# Tuning a minibinder against PrsA 2

The target was the PpiC domain of foldase protein PrsA 2 from Streptococcus pyogenes serotype M3.

Target sequence: TPTMTAEIMQFEKEEDAKAALEAVKAEGADFAAIAKEKTIAADKKTTYTFDSGETTLPAEVVRAASGLKEGNRSEIITALDPATSKRTYHIIKVTK

Starting binder: SRIQALINAIFKQERKVRDAKRAGSSPEKVQELQQILREFKQMLVDEIAYEARRRGIPGAAAAN

A model of the two together, with the target as the first chain:
């Protein structure tokens, strides 16, 4: 499967994801800058390169990204971790 | 495997629901735990269907 590159924001609270979604919907918004500011991912990582077989990202995120065309942004993607029962919330923009 | 992880998650979540009811947790808390249980069950169904489609008959993928 082809490799893609995406900017991904991660949140533990849905309301934080909703606020970020509103911010990126604004005309002229810089998705990458907002992602860097708002993500809770370790080391503020926002740029991910992967294919459909990726196992280090939630399956829900990988599947959602695989359904996006270059330049397109997702809505809020909810992932549920089987090991911890915790939800995380994500917004994706595929860039390559 | 992801299927085994989901089966384990379902068992653990069923225990959490039972323990919360026994402890007298609020109805809102119990409902939240039950929603997570339903989500794990749906995720398991989806994962089984995904693997069945991907694997199909050995050496070939079949569409229905």

Every structure and outcome here came from computational prediction, not from an assay.

## 1. A5K+A60S

We began with the binder's A5, which grazed the target's P82, and its A60, a loop residue with no steady partner. Under A5K+A60S, the interface was predicted to become neither stronger nor weaker, so the starting design remained the incumbent.

K5 still only grazed P82, and S60 stayed free. Contacts appeared elsewhere, with the target's S52 and L57, but evidently added little.

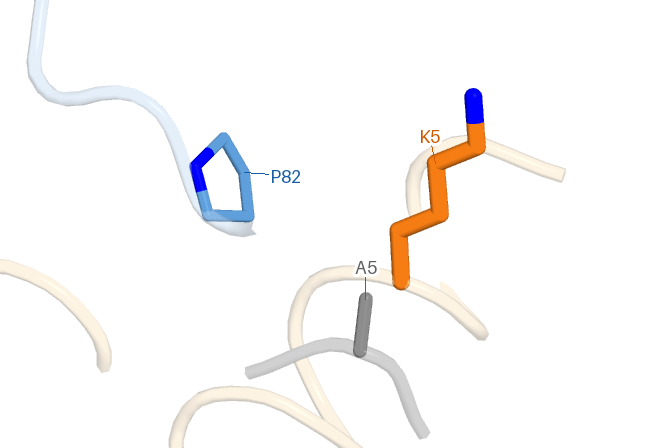
A5K beside the target's P82, with the old side chain gray, the new one orange and target residues blue. The close-ups each come from a single predicted structure, whose polar contacts are dashed; only those that persist from model to model count as bonds in the text.

## 2. R2Y+A5P+A9I

In the binder's first helix, R2 brushed the target's A59, A5 brushed P82, and A9 rested against that proline. These mutations rendered the binder less sticky in the prediction, and the incumbent stayed.

No reliable pose emerged. Proline may have disturbed the helix, or isoleucine crowded P82, but we could not separate the causes.

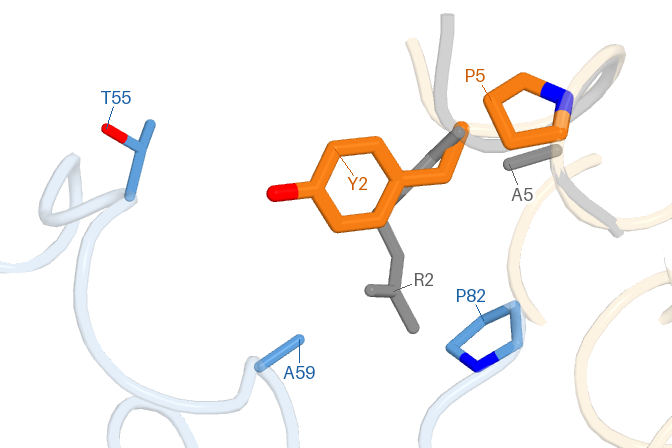
R2Y and A5P, laid onto the earlier pose, near the target's T55, A59 and P82.

## 3. E39D+M43I

In the second helix, E39 formed a salt bridge with the target's R87, and M43 lay against its L80. This mutant's predicted grip was far tighter than before, and it became the incumbent.

D39 kept the bridge, while I43 touched the target's E60 as well as L80. The shorter acid may have held the bridge with less flexibility, though this pair alone could not assign credit. The S52 and L57 contacts of the first mutant also reappeared.

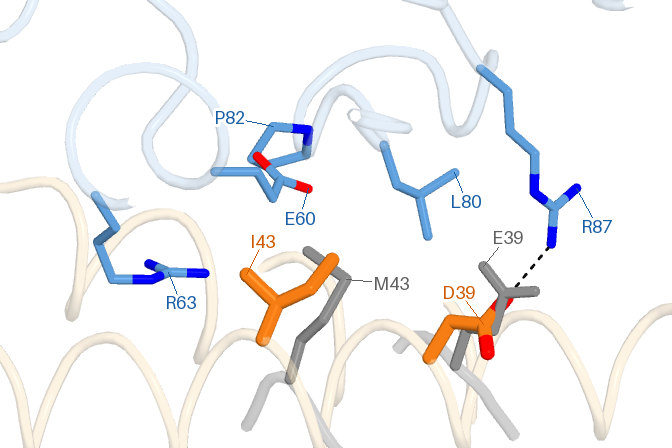
E39D and M43I with the target's E60, R63, L80, P82 and R87.

## 4. K16D+D46G+R54T

The binder's K16 skimmed the target's S85, D46 leaned on R63, and R54 met T1 and S52. Under these mutations, the modelled interface became much weaker, and we kept the incumbent.

The complex could not be placed with confidence. Glycine may have loosened the second helix, but the charge reversal and the lost arginine were also suspects.

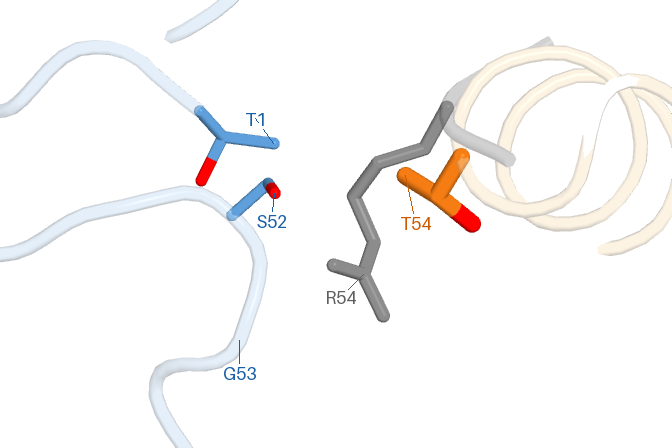
R54T near the target's T1, S52 and G53.

## 5. R2F+E47D

The binder's R2 now hydrogen-bonded to the target's backbone at E54 and L57, and its E47 formed a salt bridge with R63. R2F+E47D made the binder far less sticky in the model, leaving the incumbent in place.

There was no trustworthy pose to inspect. Phenylalanine's side chain cannot donate hydrogen bonds, and aspartate may have fallen short of R63.

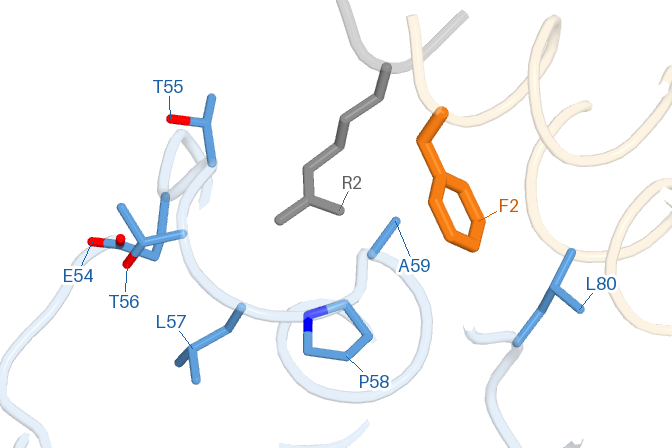
R2F beside the target's E54 to A59 stretch and L80.

## 6. R2E+A5I+D46Y

Here R2 again held the target's backbone, A5 lay at the edge of P82, and D46 touched R63. The mutant's computed grip was far looser, so the incumbent stood.

Its pose was uncertain. Glutamate could not replace arginine as a hydrogen-bond donor, and the two bulkier residues may have fitted poorly.

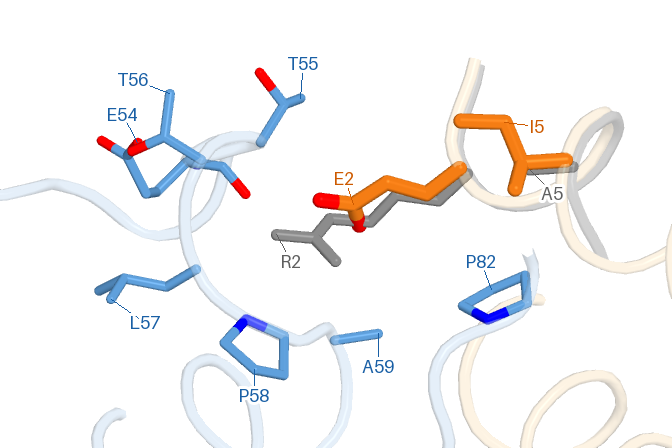
R2E and A5I, laid onto the earlier pose, near the target's E54 to A59 stretch and P82.

## 7. K12R+D19E+R54H

The binder's K12 barely reached the target's A83, D19 had no regular partner, and R54 sat against T1 and S52. Under this trio, the interface was predicted to become stronger, giving us a new incumbent.

R12 hydrogen-bonded to the backbone of P82, plausibly helped by arginine's longer reach. H54 kept the old contacts, E19 stayed free, and the binder's R55 gained a bond to the backbone of S52. Either new bond could have contributed.

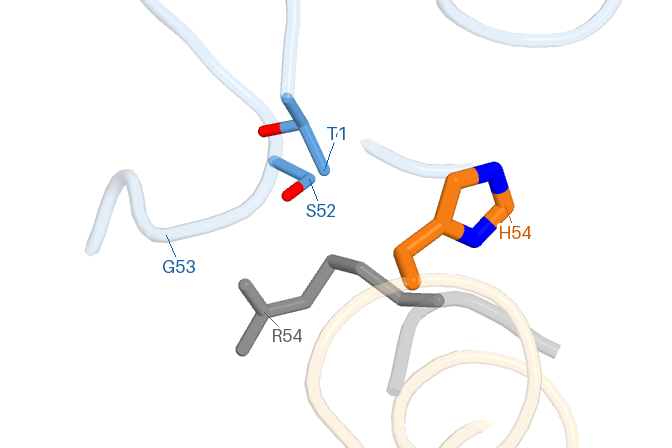
R54H with the target's T1, S52 and G53.

## 8. L6E+I43G+R55E

L6 covered the target's P82, I43 met E60 and L80, and R55, in a binder loop, touched S52 and G53. These mutations left the binder less sticky by prediction, and were dropped.

E6 hardly touched P82, G43 only grazed R63, and E55 had no lasting contact. The binder's Y50 gained a backbone bond to S52, apparently too little to offset the lost nonpolar packing and R55's bond.

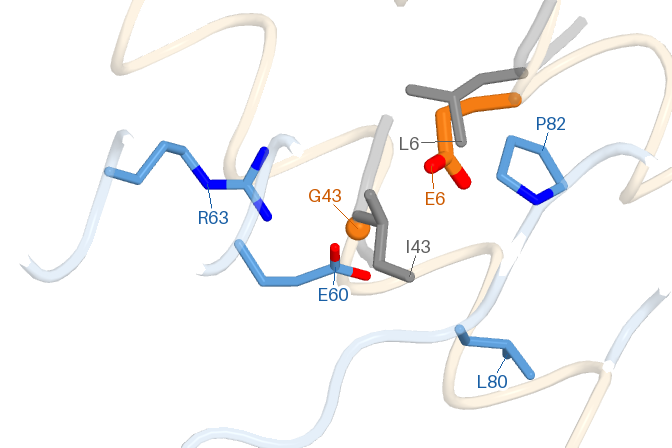
I43G and L6E with the target's E60, R63, L80 and P82.

## 9. D46E

This single mutation lengthened the acid resting on the target's R63. The mutant's predicted grip was looser than before, and the incumbent held.

Yet E46 formed a salt bridge with R63, so the contacts did not explain the loss. An extra bridge need not be an improvement.

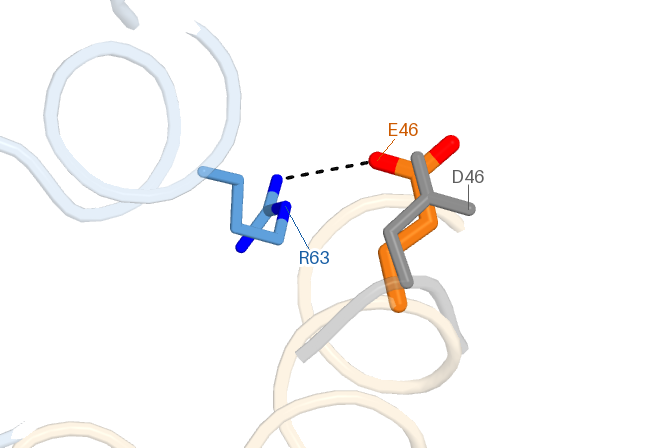
D46E beside the target's R63.

## 10. A5E+D46S

We returned to A5, beside the target's P82, and D46, against its R63. Under A5E+D46S, the computed interface became far weaker, and the incumbent survived.

No dependable pose was found. Removing an acid near R63 may have hurt, as may placing one beside the proline.

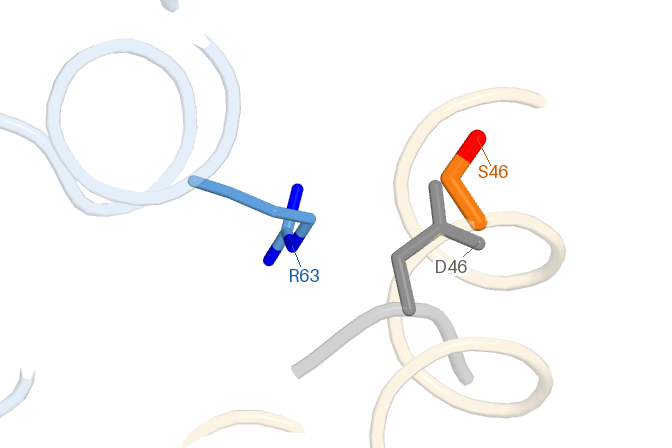
D46S beside the target's R63.

## 11. I43T+D46L+R55K

I43 contacted the target's E60 and L80, D46 its R63, and R55 the backbone of S52. The mutations rendered the modelled binder much less sticky, and were not kept.

T43 lost L80 and merely brushed E60 and R63, L46 still touched R63, and K55 lost its hold. Threonine was probably too small and polar to cover L80, though the other mutations may have shared the blame.

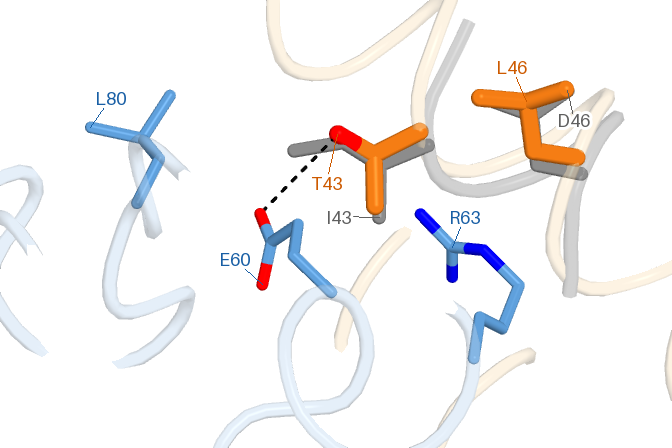
I43T and D46L with the target's E60, R63 and L80.

## 12. F40Q+Y50R

The binder's F40 nestled among the target's L80, D81, P82 and S85, while Y50 spanned S52, V62, R63 and S66. This mutant's grip was predicted to be far looser, so the incumbent remained.

The model settled on no convincing pose. Two broad aromatic surfaces were gone, and R50 may have been repelled by the target's R63.

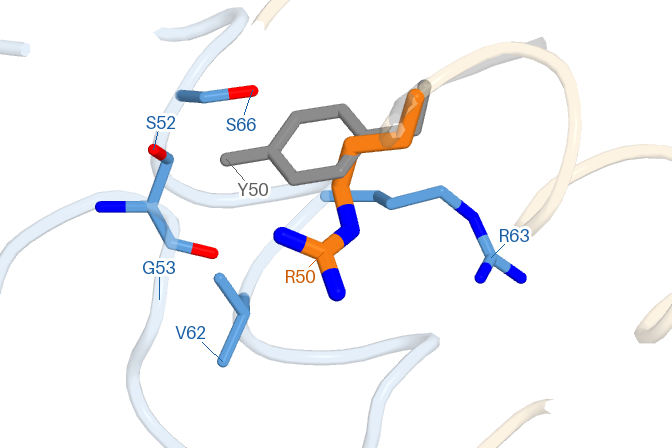
Y50R, laid onto the earlier pose, near the target's S52, G53, V62, R63 and S66.

## 13. H54E

The binder's H54 lay against the target's T1 and S52. Under H54E, the predicted interface became weaker, and we retained histidine.

The glutamate kept both contacts and hydrogen-bonded to S52. However, the binder's R55 lost its bond to that residue's backbone, and R2 switched there from L57. This reshuffling may have cost more than it gained.

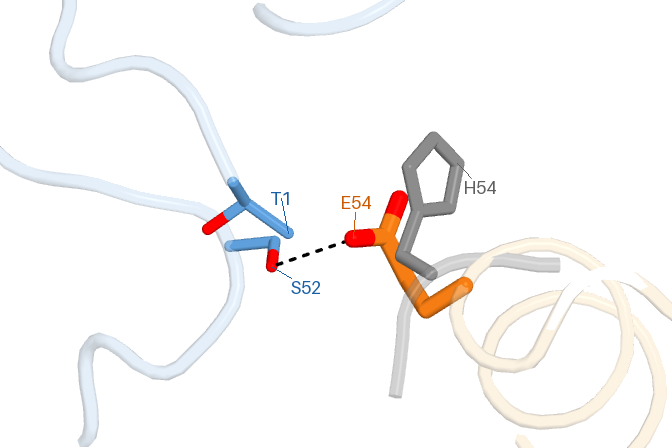
H54E with the target's T1 and S52.

## 14. I43M

This mutation restored methionine where I43 touched the target's E60 and L80. It made the binder stickier in the prediction, and the mutant became the incumbent.

M43 packed against L80 alone. The binder's R2 traded its backbone bonds for a salt bridge with E60, despite nearing the like-charged R63. Its Q13 bonded to S85, and D46 left R63. Flexible methionine may have let the helices settle better. In hindsight, E39D probably drove the third mutant's gain, although the background had since changed.

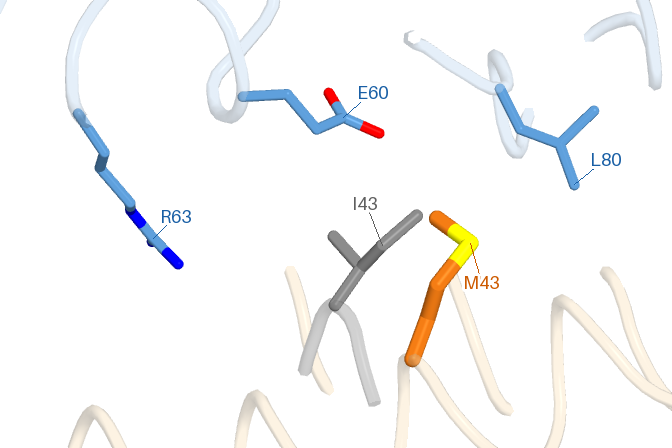
I43M with the target's E60, R63 and L80.

## 15. Q34R+R38P

Neither Q34 nor R38, both in the binder's second helix, had a steady contact with the target. The mutant's modelled grip was far looser, and the incumbent stayed.

The new residues made no steady contacts either, but F40 lost the target's D81 while the binder's I36 gained S85. Proline likely distorted the helix just ahead of D39 and F40.

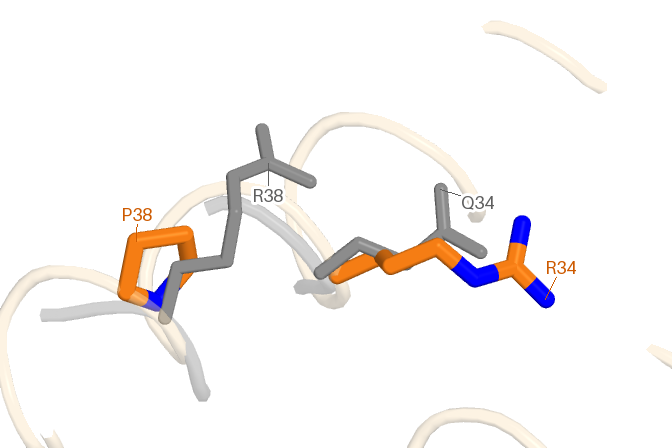
Q34R and R38P, with the old binder laid onto the new pose and no target residue close enough to draw.

## 16. A5G+R12N

A5 skimmed the target's P82, and R12 hydrogen-bonded to its backbone. Under A5G+R12N, the interface was predicted to become much weaker, so we set the mutant aside.

The pose became unreliable. Asparagine was probably too short to keep the bond, and glycine may have frayed the helix.

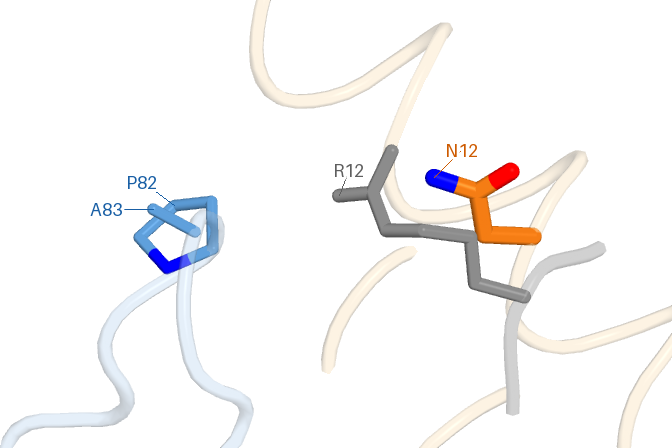
R12N near the target's P82 and A83.

## 17. F40L+Y50R

F40 still sat among the target's L80, D81, P82 and S85, and Y50 rested on R63. The pair rendered the binder far less sticky in the model, and the incumbent held.

Again no credible pose emerged. Leucine may have been too small, but both F40 mutants carried Y50R, so neither position was tested alone.

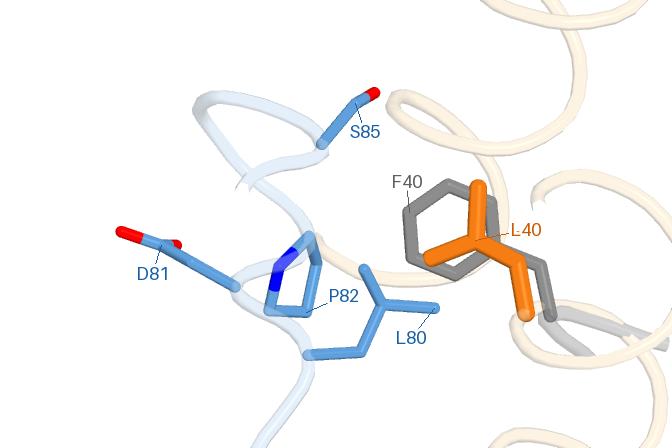
F40L, laid onto the earlier pose, among the target's L80, D81, P82 and S85.

## What the predictions favored

The best design was mutant 14, which differed from the start by K12R+D19E+E39D+R54H. It had a confidently modelled interface and was predicted to bind far better.

Final binder: SRIQALINAIFRQERKVREAKRAGSSPEKVQELQQILRDFKQMLVDEIAYEARHRGIPGAAAAN

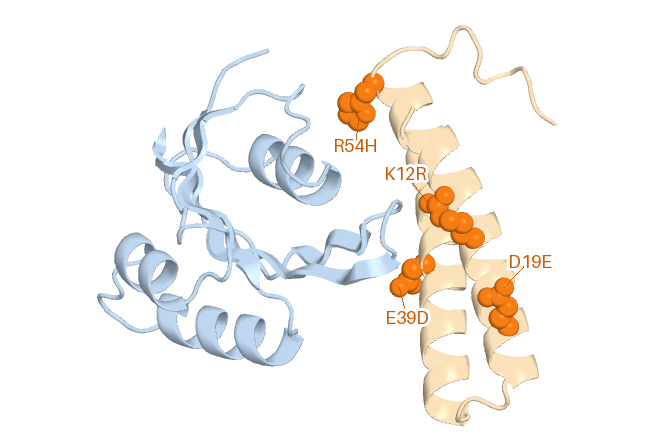
The final complex, with the target pale blue, the binder pale orange and side chains that differ from the start as orange spheres.

The predictions favored nonpolar cover for the target's L80 and P82: the binder's L6 and A9 on the proline, I36 and M43 on the leucine, and aromatic F40 across both. Around this core, they favored acids at 39 and 47 facing the target's R87 and R63, and arginine at 2 facing E60. R12 and Q13 supplied hydrogen bonds to P82 and S85, while Y50 lay against R63.

They disfavored glutamate in place of D46 or H54, even though each made a new polar contact. With less certainty, because those mutations came in groups, they also argued against proline or glycine in the helices, small or polar residues at 43, and giving up R2, R12, R55 or the aromatics at 40 and 50.